Mutating a nanobody against a DUF465 domain-containing protein

The surface covered by this nanobody was mostly helical, with a short stretch of loop, and it mixed charged, polar and hydrophobic side chains. It belonged to a DUF465 domain-containing protein from Alphaproteobacteria. All structures and binding effects here were model predictions, and experiments might show something different.

Target sequence: MSKDETALVQELLVKNSEFRTLHEEHQSLKQQIGETGRTMDQFTVERLKKRKLQLKDQMAIILAASSKG

Starting nanobody: DVQLVESGGGLVQAGGSLRVSCAASGRTSSLFVMGWFRQAPGKEREFVAAIILAIGQPYYADSVKGRFTISRDSAKNTVYLQMNSLKPEDTAVYYCAAVKGLIDFGNIRPSDFAYWGQGTQVTVSS

In silico complex, binder last:
């Protein structure tokens, strides 16, 4: 993630509630996936990874829209 | 931080159906699992059903499999328990529960959950 992109992300986390919610969900999934080897089957883990990617894509759309404005 | 409110309990005849709901409010974006427990008079609180909010993956106690269905809305702030083919032994107070951290899905216990509703009474008459 570029330095300019990092700064924009920090601004969006303060100013954009939709982006902040997506970010919180993404961070929670990242932690949950990292700890899953003891409690969840691999099929369920792969579904969580797909959802995490979806959240990342949604955040990228917001980020791209903000960098053009 | 998180408040859970159950609704939809009531009196129903054996063989009938009932749907209970649980609405979550507050800081809900990091909730991992929501679920249902029940407690009959003189008994310990027991697991009924749970759902992984992010993906809709359900888990059920053996006593309710095939009869109960847990689901969640698209916003993941409300979970539902559809109870079909109800029996008198299903009579209990049904509690909504939620947790942000990992749980052991092979042995789901009340102690795994951090947030609890106040319960809704379900009574099944013969």
């Amino acid at each position: 993630m570029s330095k300019d992109e990092t700064a924009l992300v920090q601004e969006l986390l303060v100013k954009n509630s939709e982006f902040r919610t997506l970010h919180e969900e993404h961070q929670s999934l990242k932690q949950q996936i990292g700890e899953t080897g003891r409690t969840m089957d691999q099929f369920t883990v792969e579904r969580l990874k797909k959802r995490k990617l979806q959240l990342k894509d949604q955040m990228a759309i917001i980020l791209a829209a903000s960098s053009k404005g | 931080d998180v408040q859970l409110v159950e609704s939809g309990g009531g009196l129903v005849q054996a063989g009938g159906s009932l749907r209970v709901s649980c609405a979550a409010s507050g800081r809900t974006s990091s909730l991992f699992v929501m679920g249902w427990f029940r407690q009959a008079p003189g008994k310990e609180r027991e697991f009924v059903a749970a759902i992984i909010l992010a993906i809709g993956q359900p888990y059920y106690a053996d006593s309710v499999k095939g009869r109960f269905t847990i689901s969640r809305d698209s916003a993941k702030n409300t979970v539902y328990l559809q109870m079909n083919s109800l029996k008198p032994e299903d009579t209990a107070v049904y509690y909504c529960a939620a947790v942000k951290g990992l749980i052991d899905f092979g042995n789901i216990r009340p102690s795994d959950f951090a947030y609890w509703g106040q319960g809704t009474q379900v009574t099944v008459s013969s």

Numbering ran sequentially along each chain, without an antibody scheme. At the outset, the binder's CDR1 hydrogen-bonded to target E24 through S29 and rested F32 against target Q32 and M40. In CDR2, I55 lay against target R47 and L48, and both its backbone and Q57 hydrogen-bonded to R47. In CDR3, L102 met target E35 and F105 met target M40. Each mutant was built from, and compared with, the best design so far, called the working design.

With A54->D in place, predicted binding was weaker than for the starting design. This CDR2 alanine had grazed target L29, L48 and R51, whereas the mutant could not be placed reliably. The cost of putting a carboxylate beside leucines may have outweighed any attraction to the arginine. Alanine stayed.

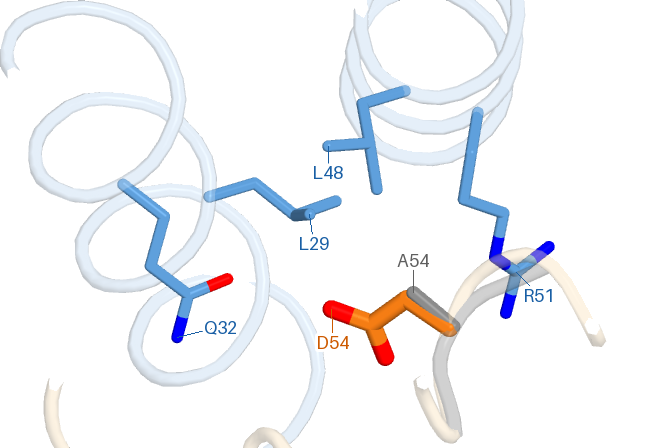
A54->D overlaid on the earlier pose near target L29, L48 and R51, with the old side chain gray, the new one orange and target residues blue. The close-ups each come from a single predicted structure, whose polar contacts are dashed; the text goes by what most predictions agree on, which may be fewer bonds.

The Y59->R/D104->N mutant was predicted to be a stronger binder and became the working design. In CDR2, Y59 had brushed target T44, while arginine found no lasting partner. In CDR3, position 104 stayed at the edge of target T39, and the neighbouring I103 gained a backbone hydrogen bond to that threonine. The added positive charge may have suited the target's acidic residues, but neither mutation was tested alone.

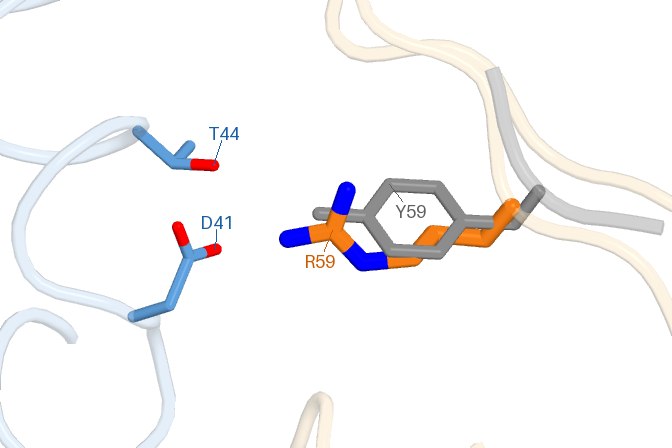
Y59->R with target D41 and T44.

Owing to A54->D/R59->Q, the modelled complex weakened greatly, and the pair was discarded. A54 had by now settled against target L29, R59 had no regular partner, and the mutant gave no dependable pose. The result agreed with aspartate being unwelcome at 54, although losing the arginine may have contributed.

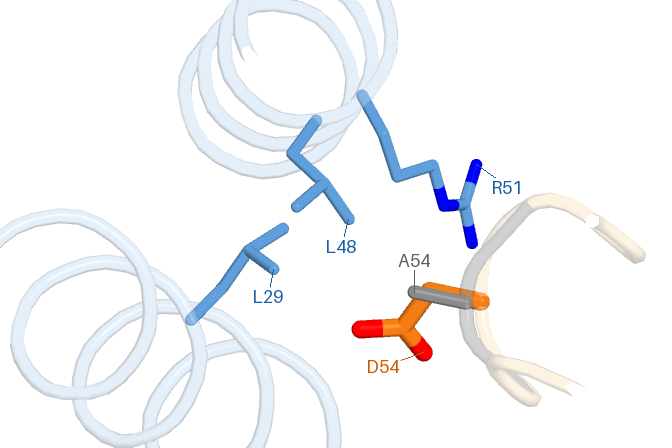
A54->D overlaid on the earlier pose beside target L29, L48 and R51.

G101->L, applied to the working design, yielded a tighter predicted binder and was kept. The CDR3 glycine had made no consistent contact, but leucine lay across target Q31, Q32 and E35. Such polar residues have methylene stems that a hydrophobic side chain can cover, which probably explained the gain. Nearby, binder S30 and L102 formed backbone hydrogen bonds to target S28 and Q32, respectively. L102 gave up its packing against target E35 and T36, and F32 traded target T36 for L29.

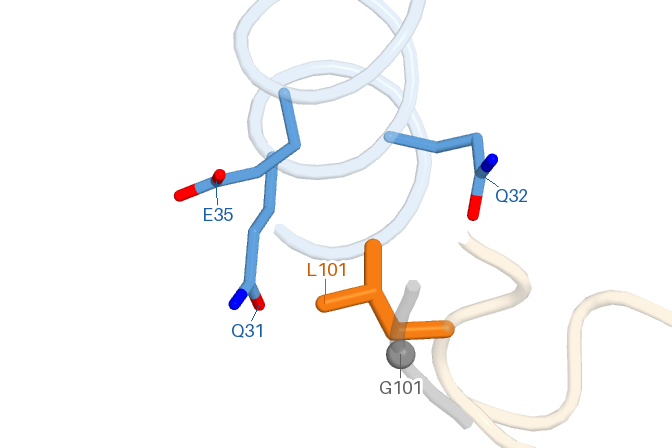
G101->L with target Q31, Q32 and E35.

Carrying S29->V/I103->V, the complex appeared more stable in the model, and both mutations went forward. Position 29 exchanged its hydrogen bond to target E24 for packing against T21, E24 and E25. Position 103 remained in light contact with target T36 and T39 but left E35, while binder L102 and F105 gained backbone hydrogen bonds to T36 and T39, respectively. Either broader coverage by CDR1 or a closer seating of CDR3 could have been responsible.

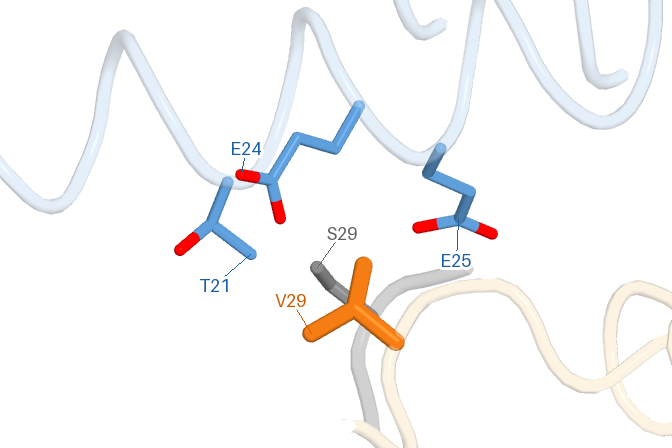
S29->V with target T21, E24 and E25.

The predicted effect of V29->A/L102->S on target engagement was about neutral, so the working design stood. Alanine at 29 reached only target E24. Serine at 102 lay against target E35, without the earlier backbone hydrogen bonds to Q32 and T36. Binder S30 and K100 now bonded to target Q32, while F32 regained target T36 and lost L29 and L48. An even result could have concealed opposing effects.

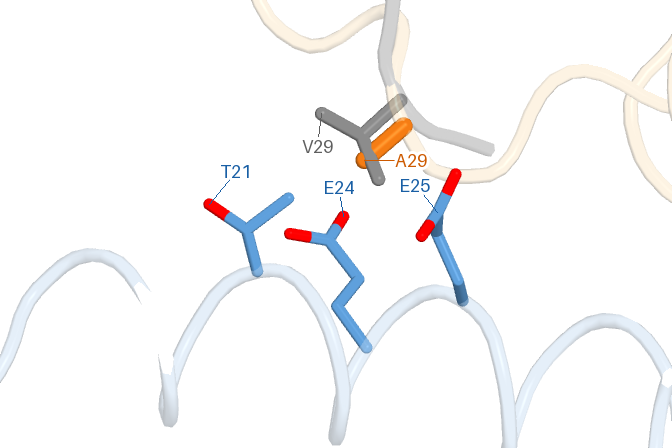
V29->A with target T21, E24 and E25.

With L101->S/V103->I in place, predicted binding was much weaker, and neither mutation was kept. L101 had covered target Q31, Q32 and T36, and V103 had skimmed T36 and T39, but the mutant had no trustworthy pose. Since earlier designs had accommodated isoleucine at 103, the small polar serine was the likelier cause, though this was not isolated.

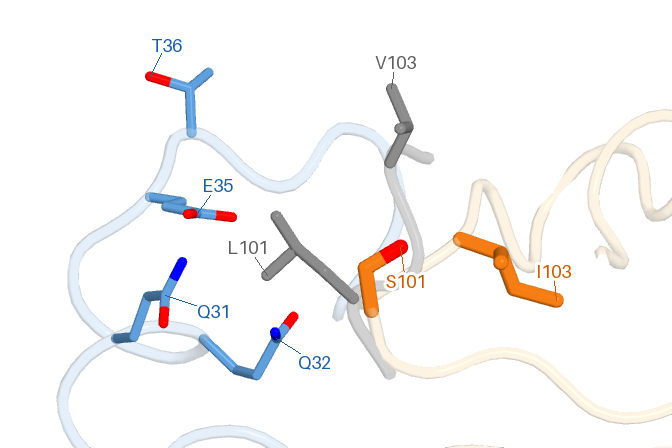
L101->S/V103->I with target Q31, Q32, E35 and T36.

The L102->A mutant was a stronger binder in the prediction and became the working design. Alanine only grazed target E35 and T36, and the position lost its backbone hydrogen bonds to Q32 and T36. As in the mutant with serine here, binder S30 switched its backbone hydrogen bond from target S28 to Q32, K100 also bonded to Q32, and F32 moved from target L29 to T36. V29 lost touch with target T21. A small residue at 102 seemed to let the surrounding loops settle more favorably.

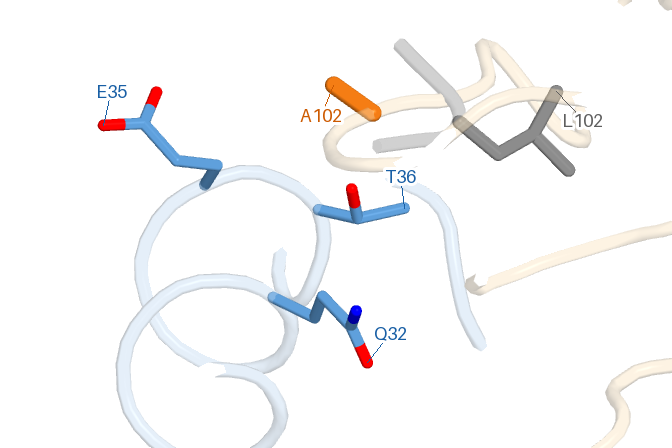
L102->A with target Q32, E35 and T36.

Owing to F32->A, the computed complex weakened sharply, so phenylalanine was retained. The ring had spanned target Q32 and T36, whereas alanine reached only Q32. Binder S30 and K100 lost their hydrogen bonds to target Q32, and L101 lost target E35. Contacts gained by S30 with target S28 and by A102 with target T36 did not compensate. The ring apparently supported its neighbours as well as filling space.

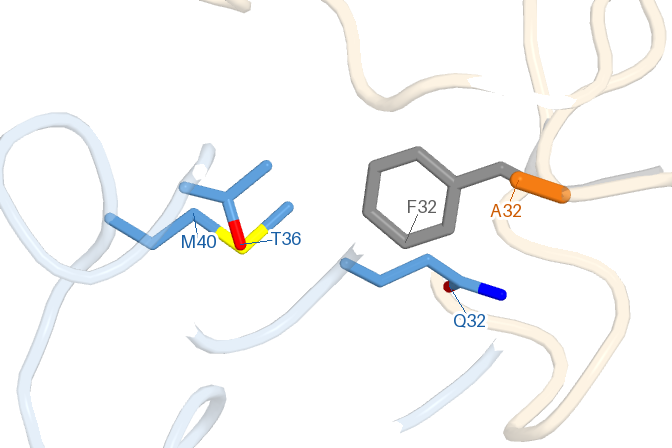
F32->A with target Q32, T36 and M40.

Q57->E/F105->W yielded a tighter predicted binder, and the pair was adopted. At 57, a hydrogen bond to target R47 became a salt bridge. At 105, tryptophan kept the backbone hydrogen bond to target T39 and the packing against T39 and M40, though not T36. Binder I52 also came against target M40. Pairing charges and enclosing a methionine both made chemical sense, but their shares of the gain could not be separated.

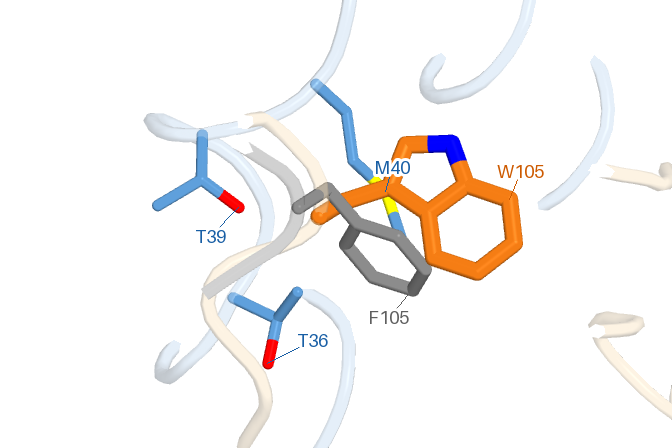
F105->W with target T36, T39 and M40.

Carrying S30->V/L101->T, the modelled complex appeared less stable and was set aside. Valine kept the backbone hydrogen bond to target Q32 and added packing against E24. Threonine retained target Q31, E35 and a backbone hydrogen bond to T36, but no longer covered Q32. Binder N104 gained contact with target T39, while I52 left target M40 and the framework residue K76 lost a salt bridge to target E25. The shorter side chain at 101 was a plausible cause, but valine could not be excluded.

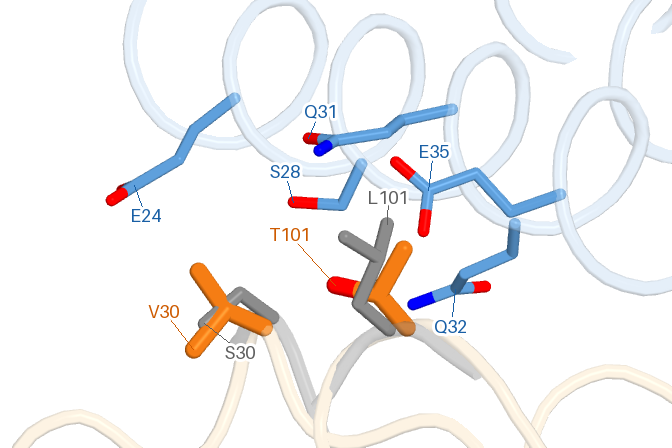
S30->V/L101->T with target E24, S28, Q31, Q32 and E35.

The effect of F32->V was a large drop in predicted binding, and phenylalanine again stayed. In the working design the ring touched target Q32, T36, M40 and L48, while the valine mutant could not be positioned with confidence. Taken with the alanine result, this suggested that hydrophobicity was insufficient without the ring's reach.

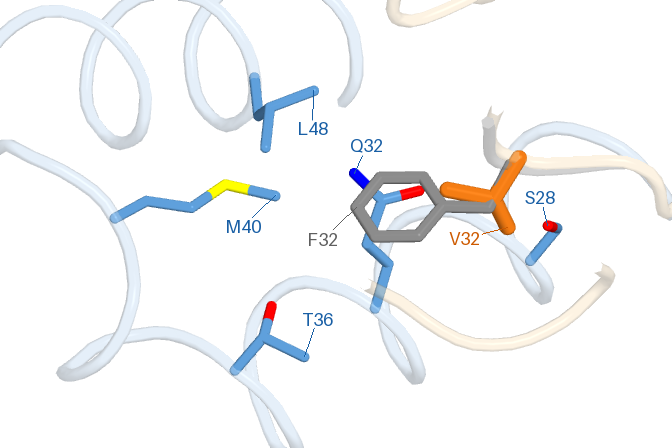
F32->V with target S28, Q32, T36, M40 and L48.

With I55->F in place, predicted binding was far weaker, and the mutation was dropped. Isoleucine had fitted against target R47 and L48, with its backbone bonded to R47. No reliable pose emerged for the mutant. Phenylalanine is also hydrophobic, so its wide, rigid shape was the likely difficulty.

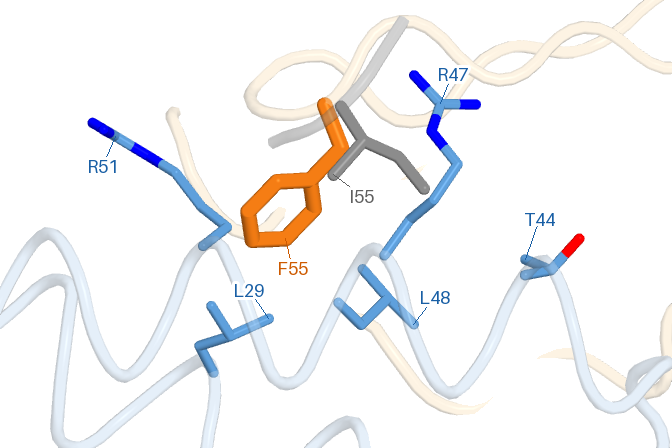
I55->F overlaid on the earlier pose near target T44, R47, L48 and R51.

The V29->A mutant was predicted to be a weaker binder, so valine remained. Valine had covered target E24 and E25, but alanine reached only E24. Farther away, binder L101 lost target Q32 and W105 lost its packing against target T39. This supported a role for valine's bulk and suggested that, in the earlier V29->A/L102->S mutant, a benefit at 102 had offset a cost at 29.

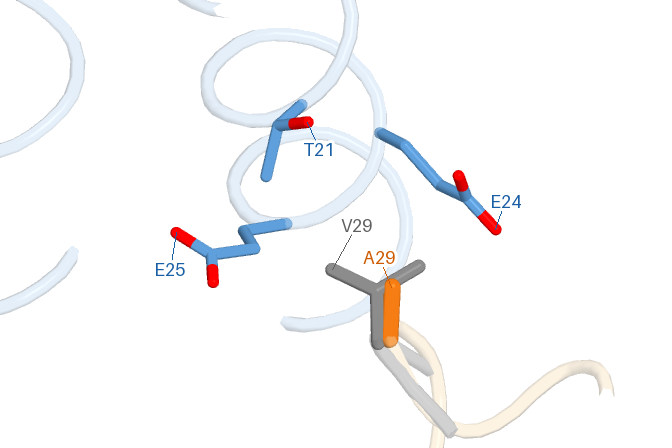
V29->A with target T21, E24 and E25.

Owing to L101->K/V103->I, the predicted complex weakened, and the pair was rejected. Lysine merely brushed target E35, forming no salt bridge and giving up leucine's packing and backbone hydrogen bond. Isoleucine kept a backbone hydrogen bond to target T39 but lost the one to T36. Binder R59 gained a salt bridge to target D41 and A102 moved against target E35 and T36, but F32, K76 and W105 each lost an interaction. Covering this patch seemed more useful than offering it a charge, although the change at 103 confounded the comparison.

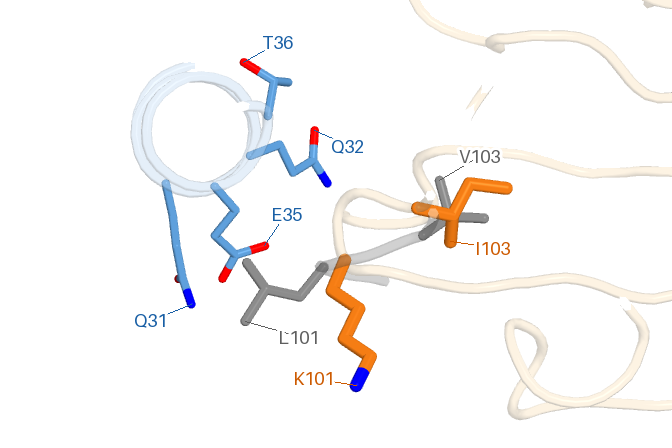
L101->K/V103->I with target Q31, Q32, E35 and T36.

I55->H yielded a much looser predicted binder and was not carried forward. Isoleucine's fit against target R47 and L48 gave way to an uncertain pose. Polar and nonpolar rings had now both fared badly here, which pointed toward a restriction on shape.

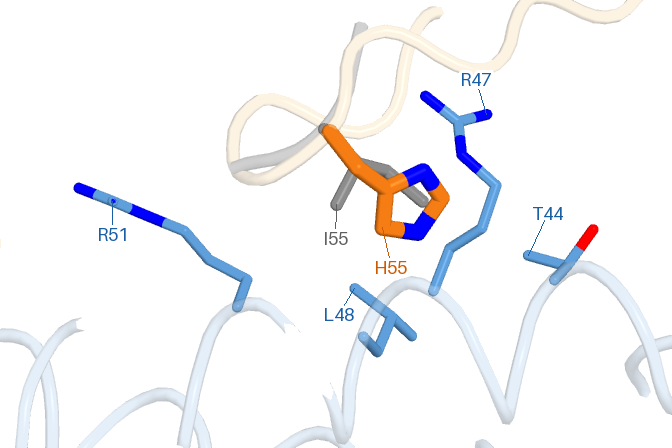
I55->H overlaid on the earlier pose near target T44, R47, L48 and R51.

Carrying I55->W/W105->N, the complex appeared far less stable in the model, and the working design was unchanged. I55 had held target R47 and L48, and W105 had held target T39 and M40, but the mutant had no credible placement. A still larger ring at 55 could have accounted for this alone, so the cost of asparagine at 105 remained unknown.

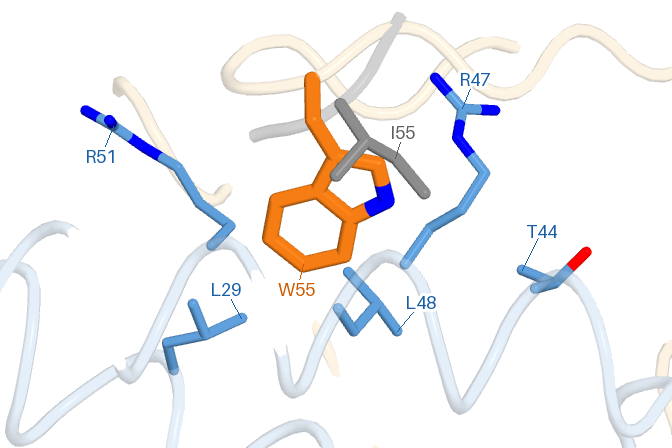
I55->W overlaid on the earlier pose near target T44, R47, L48 and R51.

The best design overall carried S29->V/Q57->E/Y59->R/G101->L/A102 in place of leucine, together with I103->V/D104->N/F105->W. It was predicted to bind far better than the starting nanobody, and its interface was modelled with confidence.

Final nanobody: DVQLVESGGGLVQAGGSLRVSCAASGRTVSLFVMGWFRQAPGKEREFVAAIILAIGEPRYADSVKGRFTISRDSAKNTVYLQMNSLKPEDTAVYYCAAVKLAVNWGNIRPSDFAYWGQGTQVTVSS

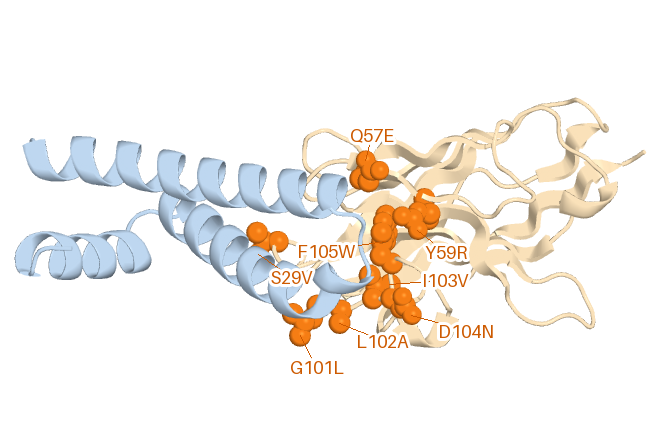
The final complex, with the target pale blue, the binder pale orange and side chains that differ from the start shown as orange spheres.

For this target, the predictions favored hydrophobic side chains of particular shapes, even over polar surface. The binder did best with a phenylalanine at 32 spanning target Q32, T36, M40 and L48, an isoleucine at 55 against target R47 and L48, a leucine at 101 across target Q31, Q32 and E35, and a valine at 29 over target E24 and E25. A small alanine at 102 was preferred to leucine, and backbone hydrogen bonds from CDR1 and CDR3 lined target Q32, T36 and T39. Glutamate at 57 facing target R47 and tryptophan at 105 against target M40 were favored as a pair, as were arginine at 59 and asparagine at 104.

The predictions argued against aspartate at 54, rings at 55, smaller side chains at 32 and alanine at 29. Polar or charged replacements at 101 were also disfavored, although each had been tested only alongside another mutation.